The binder covers a patch on a plasmid stabilization system protein from the Patescibacteria group, made of the N-terminal strand, part of another strand and neighboring helices. This surface mixes hydrophobic side chains, exposed backbone and several positive charges.

Target sequence: MIIRSHRNFKKQFDKLTKSQKNKFKERSNIFLQDEFYPTLNNHALKGEYEGCRSINIGGDLRAIYKKSSEEILFIAIGSHSSLYG

The binder is a 124-residue nanobody, and its starting sequence is: EVQLVESGGGLVKPGGSLRLSCAASGFTFRYYVMAWFRQAPGKEREFVSAISSGGSTEYADSVKGRFTISRDNAKNSLYLQMNSLRAEDTAVYYCAAMILRNEDPRDPSEFWYWGQGTLVTVSS

This is the structural model for those sequences.
């Protein structure tokens, strides 16, 4: 299993507060142990992000990822409005 | 809570050997790229060695042939065998973990978790 990030995700992540970055790190550890752990609220996306999934990071903050057979690619992170708005 | 705890540092004469250990907890160790960095007084933190989740290794040119990185996923442990030590190897050595496979594991800004460091002093 390889975990990677898109350049877009990295740009968005770098703009987050330290608290938000720490929350993502905590949630990613949960995610790696159990991708569908209930508090992640993991669900498939449609439209622009067809083929991707969303997980809750905290508050309105979401992370969008795509999974293939050997890779998880984080594509975007941000508030619901900034991601879909 | 994520913890990385280094041990094995100390005082050693030039030409000697030390083995550093890093005990990891609070994350899924086998998925992480693990690395050693070091920082000498008055210098920036510099890359020493990294080992991927799949076991592929990288070394700074200054330590190639003298240092060996290894990992034991069953024990959640990272190691650095340091041979033929020189005065310029004197530094605080840090264990670090990176989950997002970036193109350059030599960049310390890509590492999420860091240990407290262990001091290695190479002096006669």
């Amino acid at each position: 299993m390889i975990i990677r990030s898109h350049r877009n995700f990295k740009k968005q992540f770098d703009k987050l507060t330290k608290s938000q970055k720490n929350k993502f790190k905590e949630r990613s550890n949960i995610f790696l142990q159990d991708e569908f752990y209930p508090t992640l609220n993991n669900h498939a996306l449609k439209g622009e992000y067809e083929g991707c999934r969303s997980i809750n990071i905290g508050g309105d903050l979401r992370a969008i990822y795509k999974k293939s057979s050997e890779e998880i690619l984080f594509i975007a992170i941000g508030s619901h409005s900034s991601l879909y708005g | 809570e994520v913890q990385l705890v280094e041990s094995g540092g100390g005082l050693v004469k030039p030409g000697g050997s030390l083995r550093l250990s890093c005990a990891a907890s609070g994350f899924t160790f086998r998925y992480y790229v693990m690395a050693w960095f070091r920082q000498a007084p008055g210098k920036e933190r510099e890359f020493v060695s990294a080992i991927s989740s799949g076991g592929s290794t990288e070394y700074a040119d200054s330590v190639k042939g003298r240092f060996t990185i290894s990992r034991d996923n069953a024990k959640n442990s990272l190691y650095l065998q340091m041979n033929s030590l020189r005065a310029e190897d004197t530094a605080v050595y840090y264990c670090a973990a990176m989950i997002l496979r970036n193109e350059d594991p030599r960049d310390p800004s890509e590492f999420w978790y860091w240990g407290q460091g262990t001091l290695v002093t190479v002096s006669s």

All structures and binding outcomes here are computed, not measured. Each design edits the template, meaning the best design so far. Numbering is sequential along each chain rather than by an antibody scheme.

## Design 1: Leu100Asp

The Leu100Asp variant is predicted to bind more weakly than the template. In CDR3, Leu100 rests against target Ser5, Phe9 and Phe74, whereas the aspartate variant has no reliable placement. Burying a carboxylate beside two aromatic rings is probably costly.

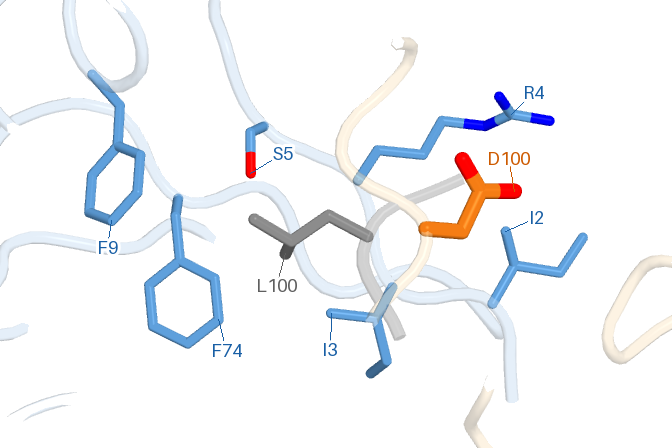
Leu100Asp near target Ser5, Phe9 and Phe74, with the old side chain gray, the new one orange and target residues blue. Only one of the repeated predictions is pictured each time, with dashes for its possible hydrogen bonds; the text counts only contacts that most of the models share.

## Design 2: Tyr113Arg

With Tyr113Arg in place, the binder is expected to bind worse. This CDR3 tyrosine only grazes target Lys25 and Asn29, yet replacing it leaves the pose uncertain. Arginine may repel the lysine.

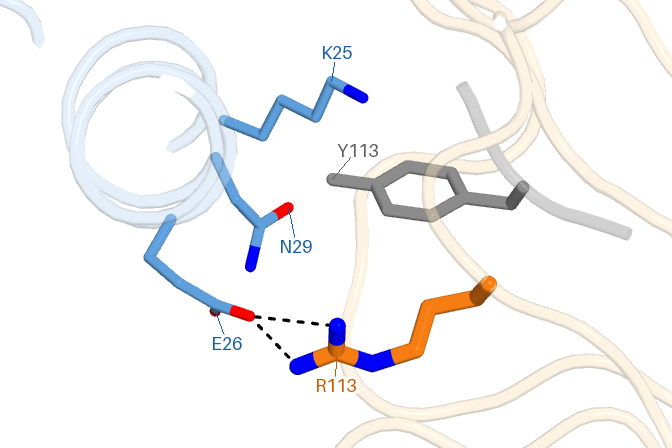
Tyr113Arg beside target Lys25, Glu26 and Asn29.

## Design 3: Tyr31Trp

My read on Tyr31Trp is a predicted loss in affinity. Tyr31 in CDR1 lies against target Met1 and Leu32, and the variant does not dock convincingly. The larger indole may not fit there.

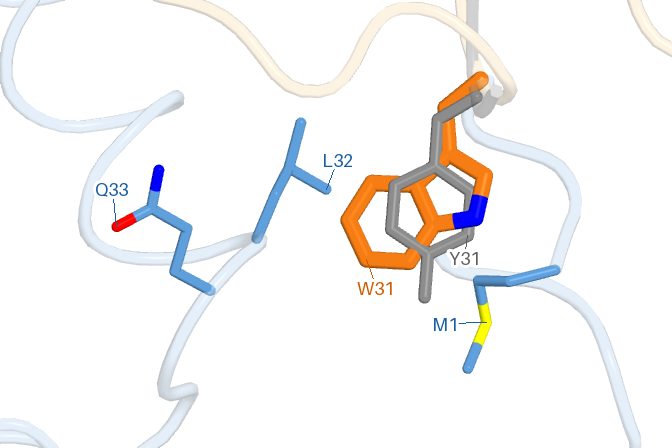
Tyr31Trp with target Met1, Leu32 and Gln33.

## Design 4: Tyr32Lys

With Tyr32Lys applied, modeled binding is reduced. Tyr32 in CDR1 hydrogen-bonds to target Asn29, while lysine yields no dependable pose. An added positive charge may suit this partly basic surface poorly.

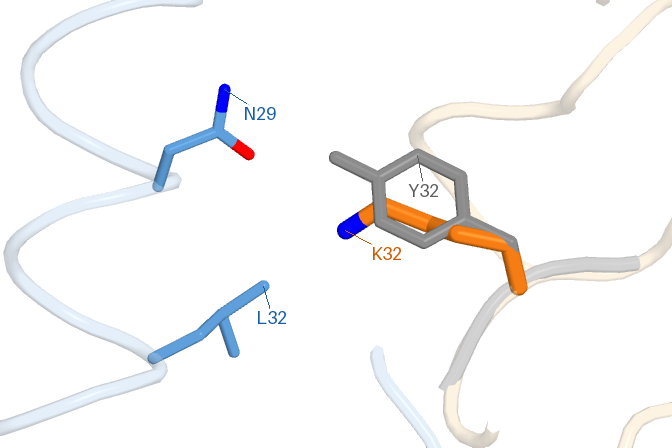
Tyr32Lys laid onto the template's pose, near target Asn29 and Leu32.

## Design 5: Thr28Asn + Tyr31Met + Tyr32Gln + Ile99Pro

Together, these edits are computed to reduce affinity. In the template, CDR1's Thr28 brushes target Leu32 and Gln33, both tyrosines make the contacts described above, and CDR3's Ile99 meets target Ile3 and Leu32. The variant cannot be placed reliably. Proline might distort CDR3, but no single edit can be blamed.

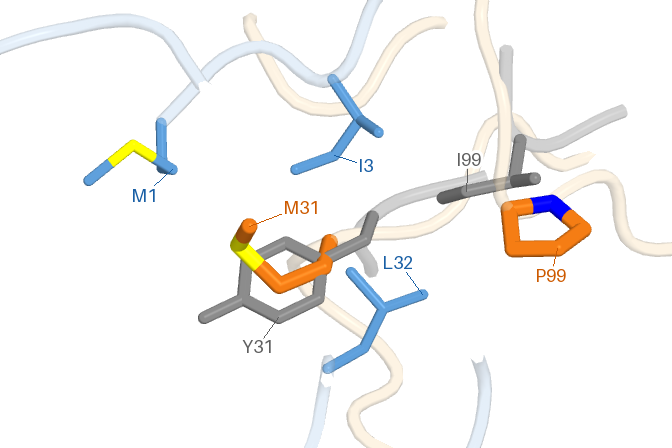
Tyr31Met and Ile99Pro with target Met1, Ile3 and Leu32.

## Design 6: Tyr32Ser

In the Tyr32Ser variant, predicted binding is far stronger, and this becomes the template. Serine gives up the hydrogen bond to target Asn29 and makes no lasting contact, while binder Ile99 loses its packing with target Ile3 and Leu32. These contacts do not explain the gain.

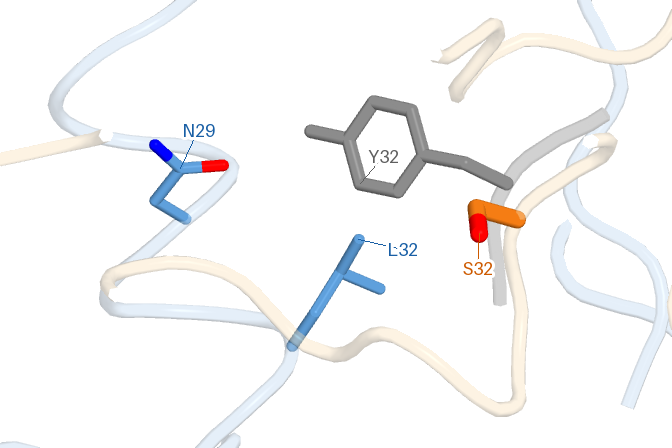
Tyr32Ser near target Asn29 and Leu32.

## Design 7: Gly26Asn + Thr28Glu + Arg101Asn + Tyr113Leu

With these edits in place, the binder is expected to bind far worse. Its Gly26, Thr28 and Tyr113 only skim the target around Asn29. Arg101 in CDR3 pairs backbone to backbone with target Ile3 and lies against Ile2 and the like-charged Arg4. The variant has no trustworthy pose, and the edits' effects cannot be separated.

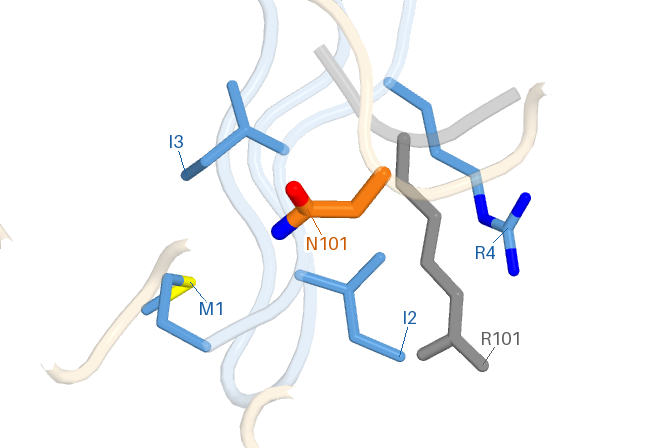
Arg101Asn laid onto the template's pose, beside target Met1 through Arg4.

## Design 8: Tyr31Val

Tyr31Val reads as a loss in computed affinity. Tyrosine spans target Met1, Ile3 and Leu32, but valine reaches only Ile3. Though hydrophobic, it appears too short to cover the patch.

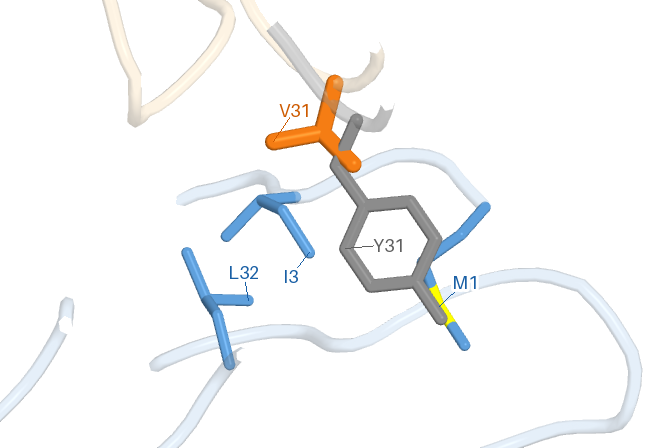
Tyr31Val with target Met1, Ile3 and Leu32.

## Design 9: Leu100Phe

With Leu100Phe applied, predicted binding is enhanced, and the edit is kept. Leucine touches target Ile3, Phe9 and Phe74; phenylalanine retains these and adds Arg4, Ser5 and Phe24. The ring probably fills this aromatic pocket more completely. Nearby, binder Ile99 regains target Ile3, and binder Asn102 settles against target Arg4 and hydrogen-bonds to the Ser5 backbone. The charge of binder Arg101 also no longer sits close to that of Arg4.

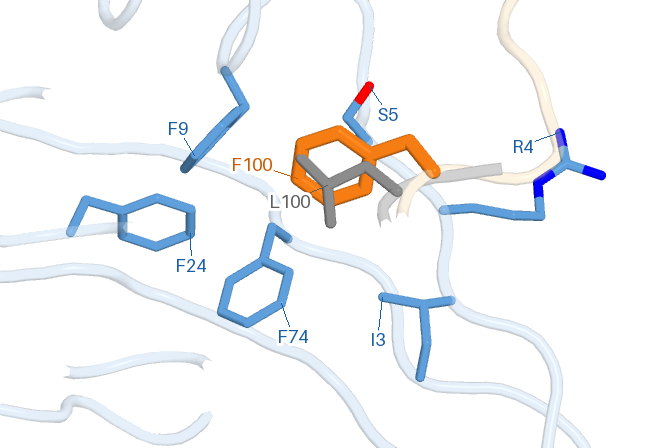
Leu100Phe among target Ile3, Arg4, Ser5, Phe9, Phe24 and Phe74.

## Design 10: Tyr31Asp

In the modeled complex, Tyr31Asp is a strongly affinity-reducing edit. It removes the ring covering target Met1, Ile3 and Leu32, and no clear pose remains. A short, charged side chain is presumably a poor partner for these nonpolar residues.

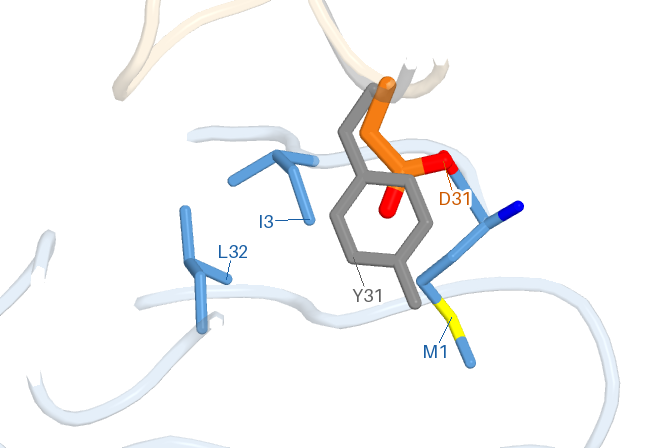
Tyr31Asp laid onto the template's pose, near target Met1, Ile3 and Leu32.

## Design 11: Gly26Leu + Phe100Ile + Asn102Gln + Trp112Gln

This variant's predicted binding is far weaker than the template's. Binder Gly26 is peripheral, but Phe100 fills the pocket, Asn102 holds the target strand, and CDR3's Trp112 leans on target Phe24 and Lys25. Losing two aromatic anchors could explain why the pose becomes uncertain, though no edit is isolated.

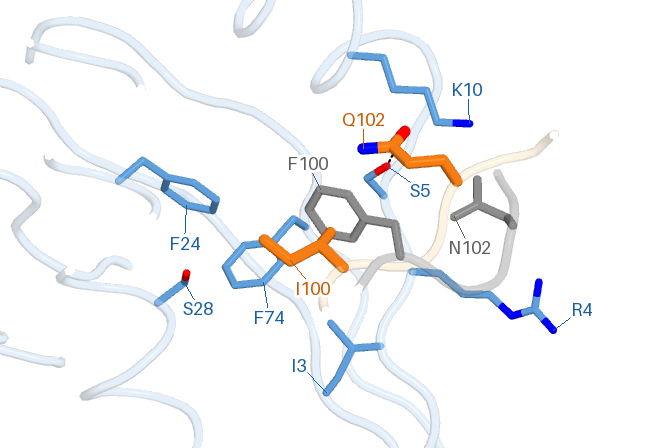
Phe100Ile and Asn102Gln with target residues including Arg4, Ser5, Phe24 and Phe74.

## Design 12: Arg101Asn

With Arg101Asn alone, the binder is expected to bind better, and the edit joins the template. Asparagine keeps the contact with target Ile2 and the backbone pairing with Ile3, then adds another hydrogen bond to the Ile3 backbone, which may secure the loop. Binder Thr28 and Ile99 also gain packing against target Leu32. Design 7 includes this same edit, so a losing combination can conceal a useful member.

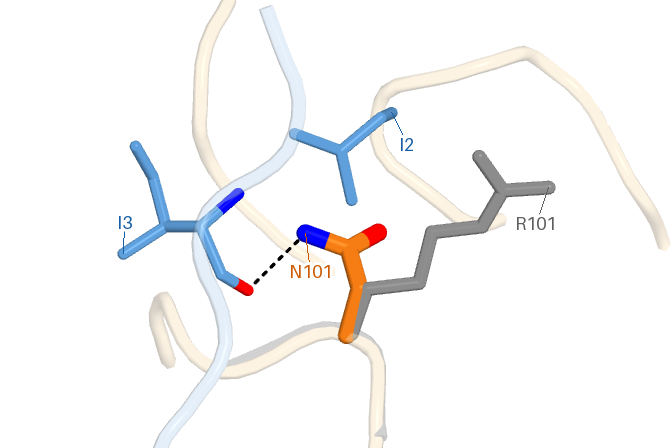
Arg101Asn beside target Ile2 and Ile3.

## Design 13: Ile99Leu

My read on Ile99Leu is no real difference in predicted affinity, so the template stands. Both isomers contact target Ile3 and Leu32, suggesting that their branching matters little here.

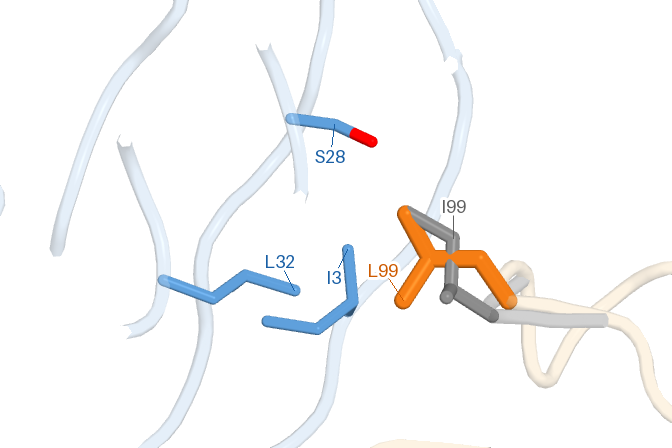
Ile99Leu with target Ile3, Ser28 and Leu32.

## Design 14: Asn102Asp

With Asn102Asp applied, computed binding is reduced. Aspartate preserves the contacts with target Arg4 and the Ser5 backbone and even adds a hydrogen bond to Ser5, while binder Tyr31 loses target Ile3. That loss, or the cost of stripping water from a carboxylate, may outweigh the extra bond.

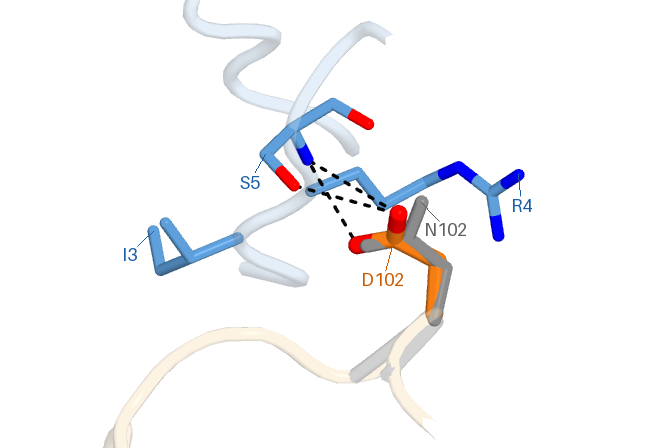
Asn102Asp beside target Ile3, Arg4 and Ser5.

## Design 15: Thr28Pro + Ser32Tyr + Ile99Leu + Glu103Leu

This combination is predicted to enhance affinity, and all four edits carry forward. Pro28 extends threonine's contact with target Leu32 to Asn29 and Gln33, and the restored Tyr32 again hydrogen-bonds to Asn29. Leu99 keeps target Ile3 but loses Leu32. In CDR3, Leu103 still lies against target Lys10, without glutamate's hydrogen bond to Ser5, and binder Trp112 gains target Phe13. Broader helix coverage may be responsible, but no individual edit earns the credit.

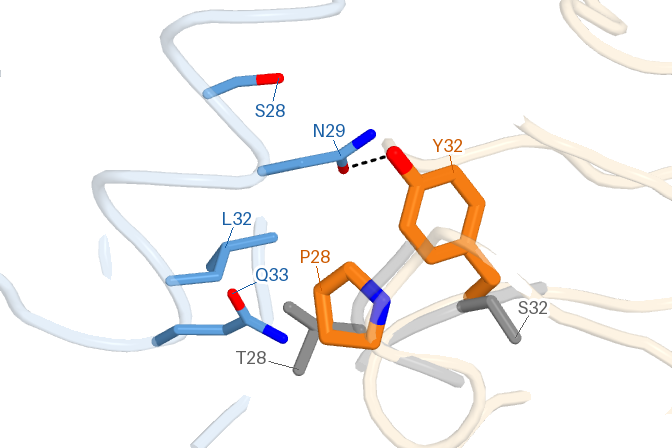
Thr28Pro and Ser32Tyr with target Ser28, Asn29, Leu32 and Gln33.

## Design 16: Phe100Met

In the Phe100Met variant, modeled binding is about as strong as in the template, which is retained. Methionine keeps every pocket contact except target Ile3, and binder Leu99 picks up target Leu32. A long, flexible hydrophobic chain can apparently stand in for the ring.

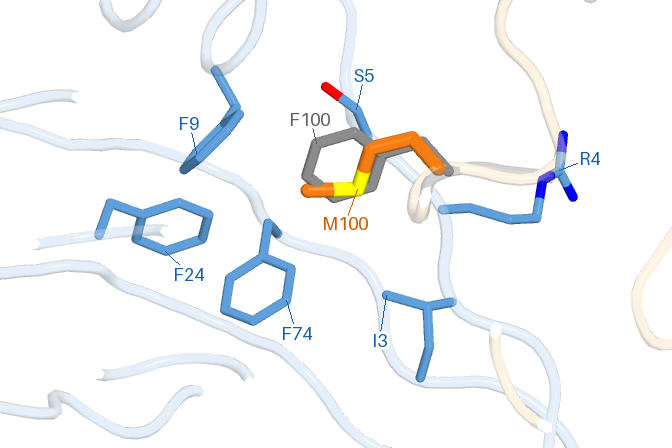
Phe100Met among target Ile3, Arg4, Ser5, Phe9, Phe24 and Phe74.

## Design 17: Ser53Ala

With Ser53Ala in place, the binder is expected to bind about the same, and the edit is not kept. Either residue at this CDR2 position merely grazes target Ile2, so the hydroxyl seems to contribute little.

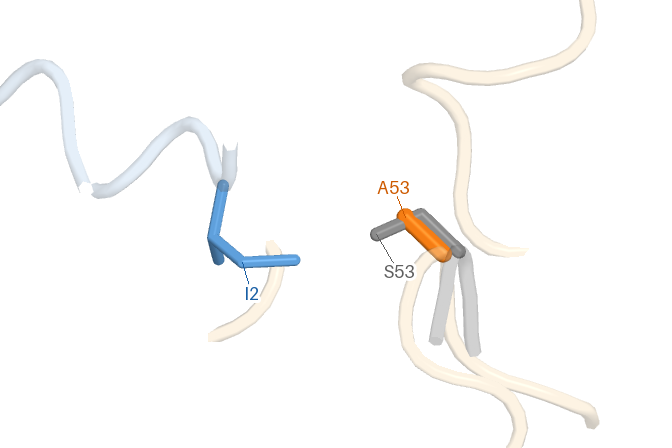
Ser53Ala near target Ile2.

## The best design and the target's preferences

Design 15 is the best overall, with far better predicted binding than the start and a confidently modeled interface. It differs from the start by Thr28Pro + Ile99Leu + Leu100Phe + Arg101Asn + Glu103Leu.

Final sequence: EVQLVESGGGLVKPGGSLRLSCAASGFPFRYYVMAWFRQAPGKEREFVSAISSGGSTEYADSVKGRFTISRDNAKNSLYLQMNSLRAEDTAVYYCAAMLFNNLDPRDPSEFWYWGQGTLVTVSS

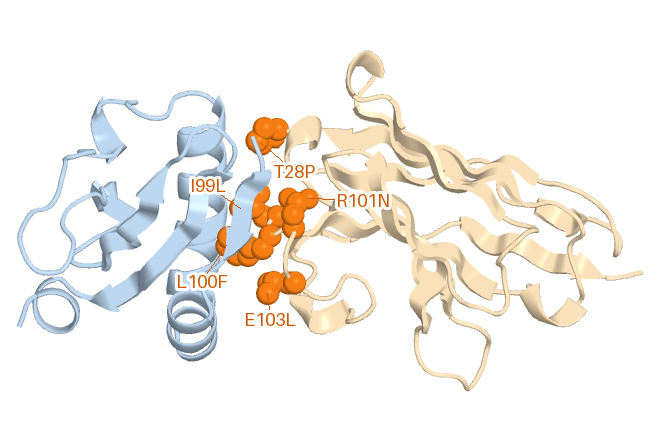
The final complex, with the target pale blue, the binder pale orange and side chains that differ from the start as orange spheres.

The predictions favor an interface centered on CDR3. Binder position 100 wants phenylalanine or methionine in the pocket formed by target Phe9, Phe24 and Phe74, with isoleucine or leucine at 99 against target Ile3. Neutral asparagines at 101 and 102 suit the backbone of the target's N-terminal strand. Binder Trp112 covers target Phe13, Phe24 and Lys25, while binder Leu103 and a salt bridge from Glu110 engage target Lys10, although none of these three is tested alone.

In CDR1, the predictions favor tyrosine at 31, spanning target Met1, Ile3 and Leu32. Binder Pro28 and Tyr32 suit the helix around target Asn29 in the final combination, but serine at 32 does far better than tyrosine in the starting background, so that choice may depend on context. The models disfavor aspartate at binder positions 31, 100 and 102, valine or tryptophan at 31, lysine at 32 and arginine at 113.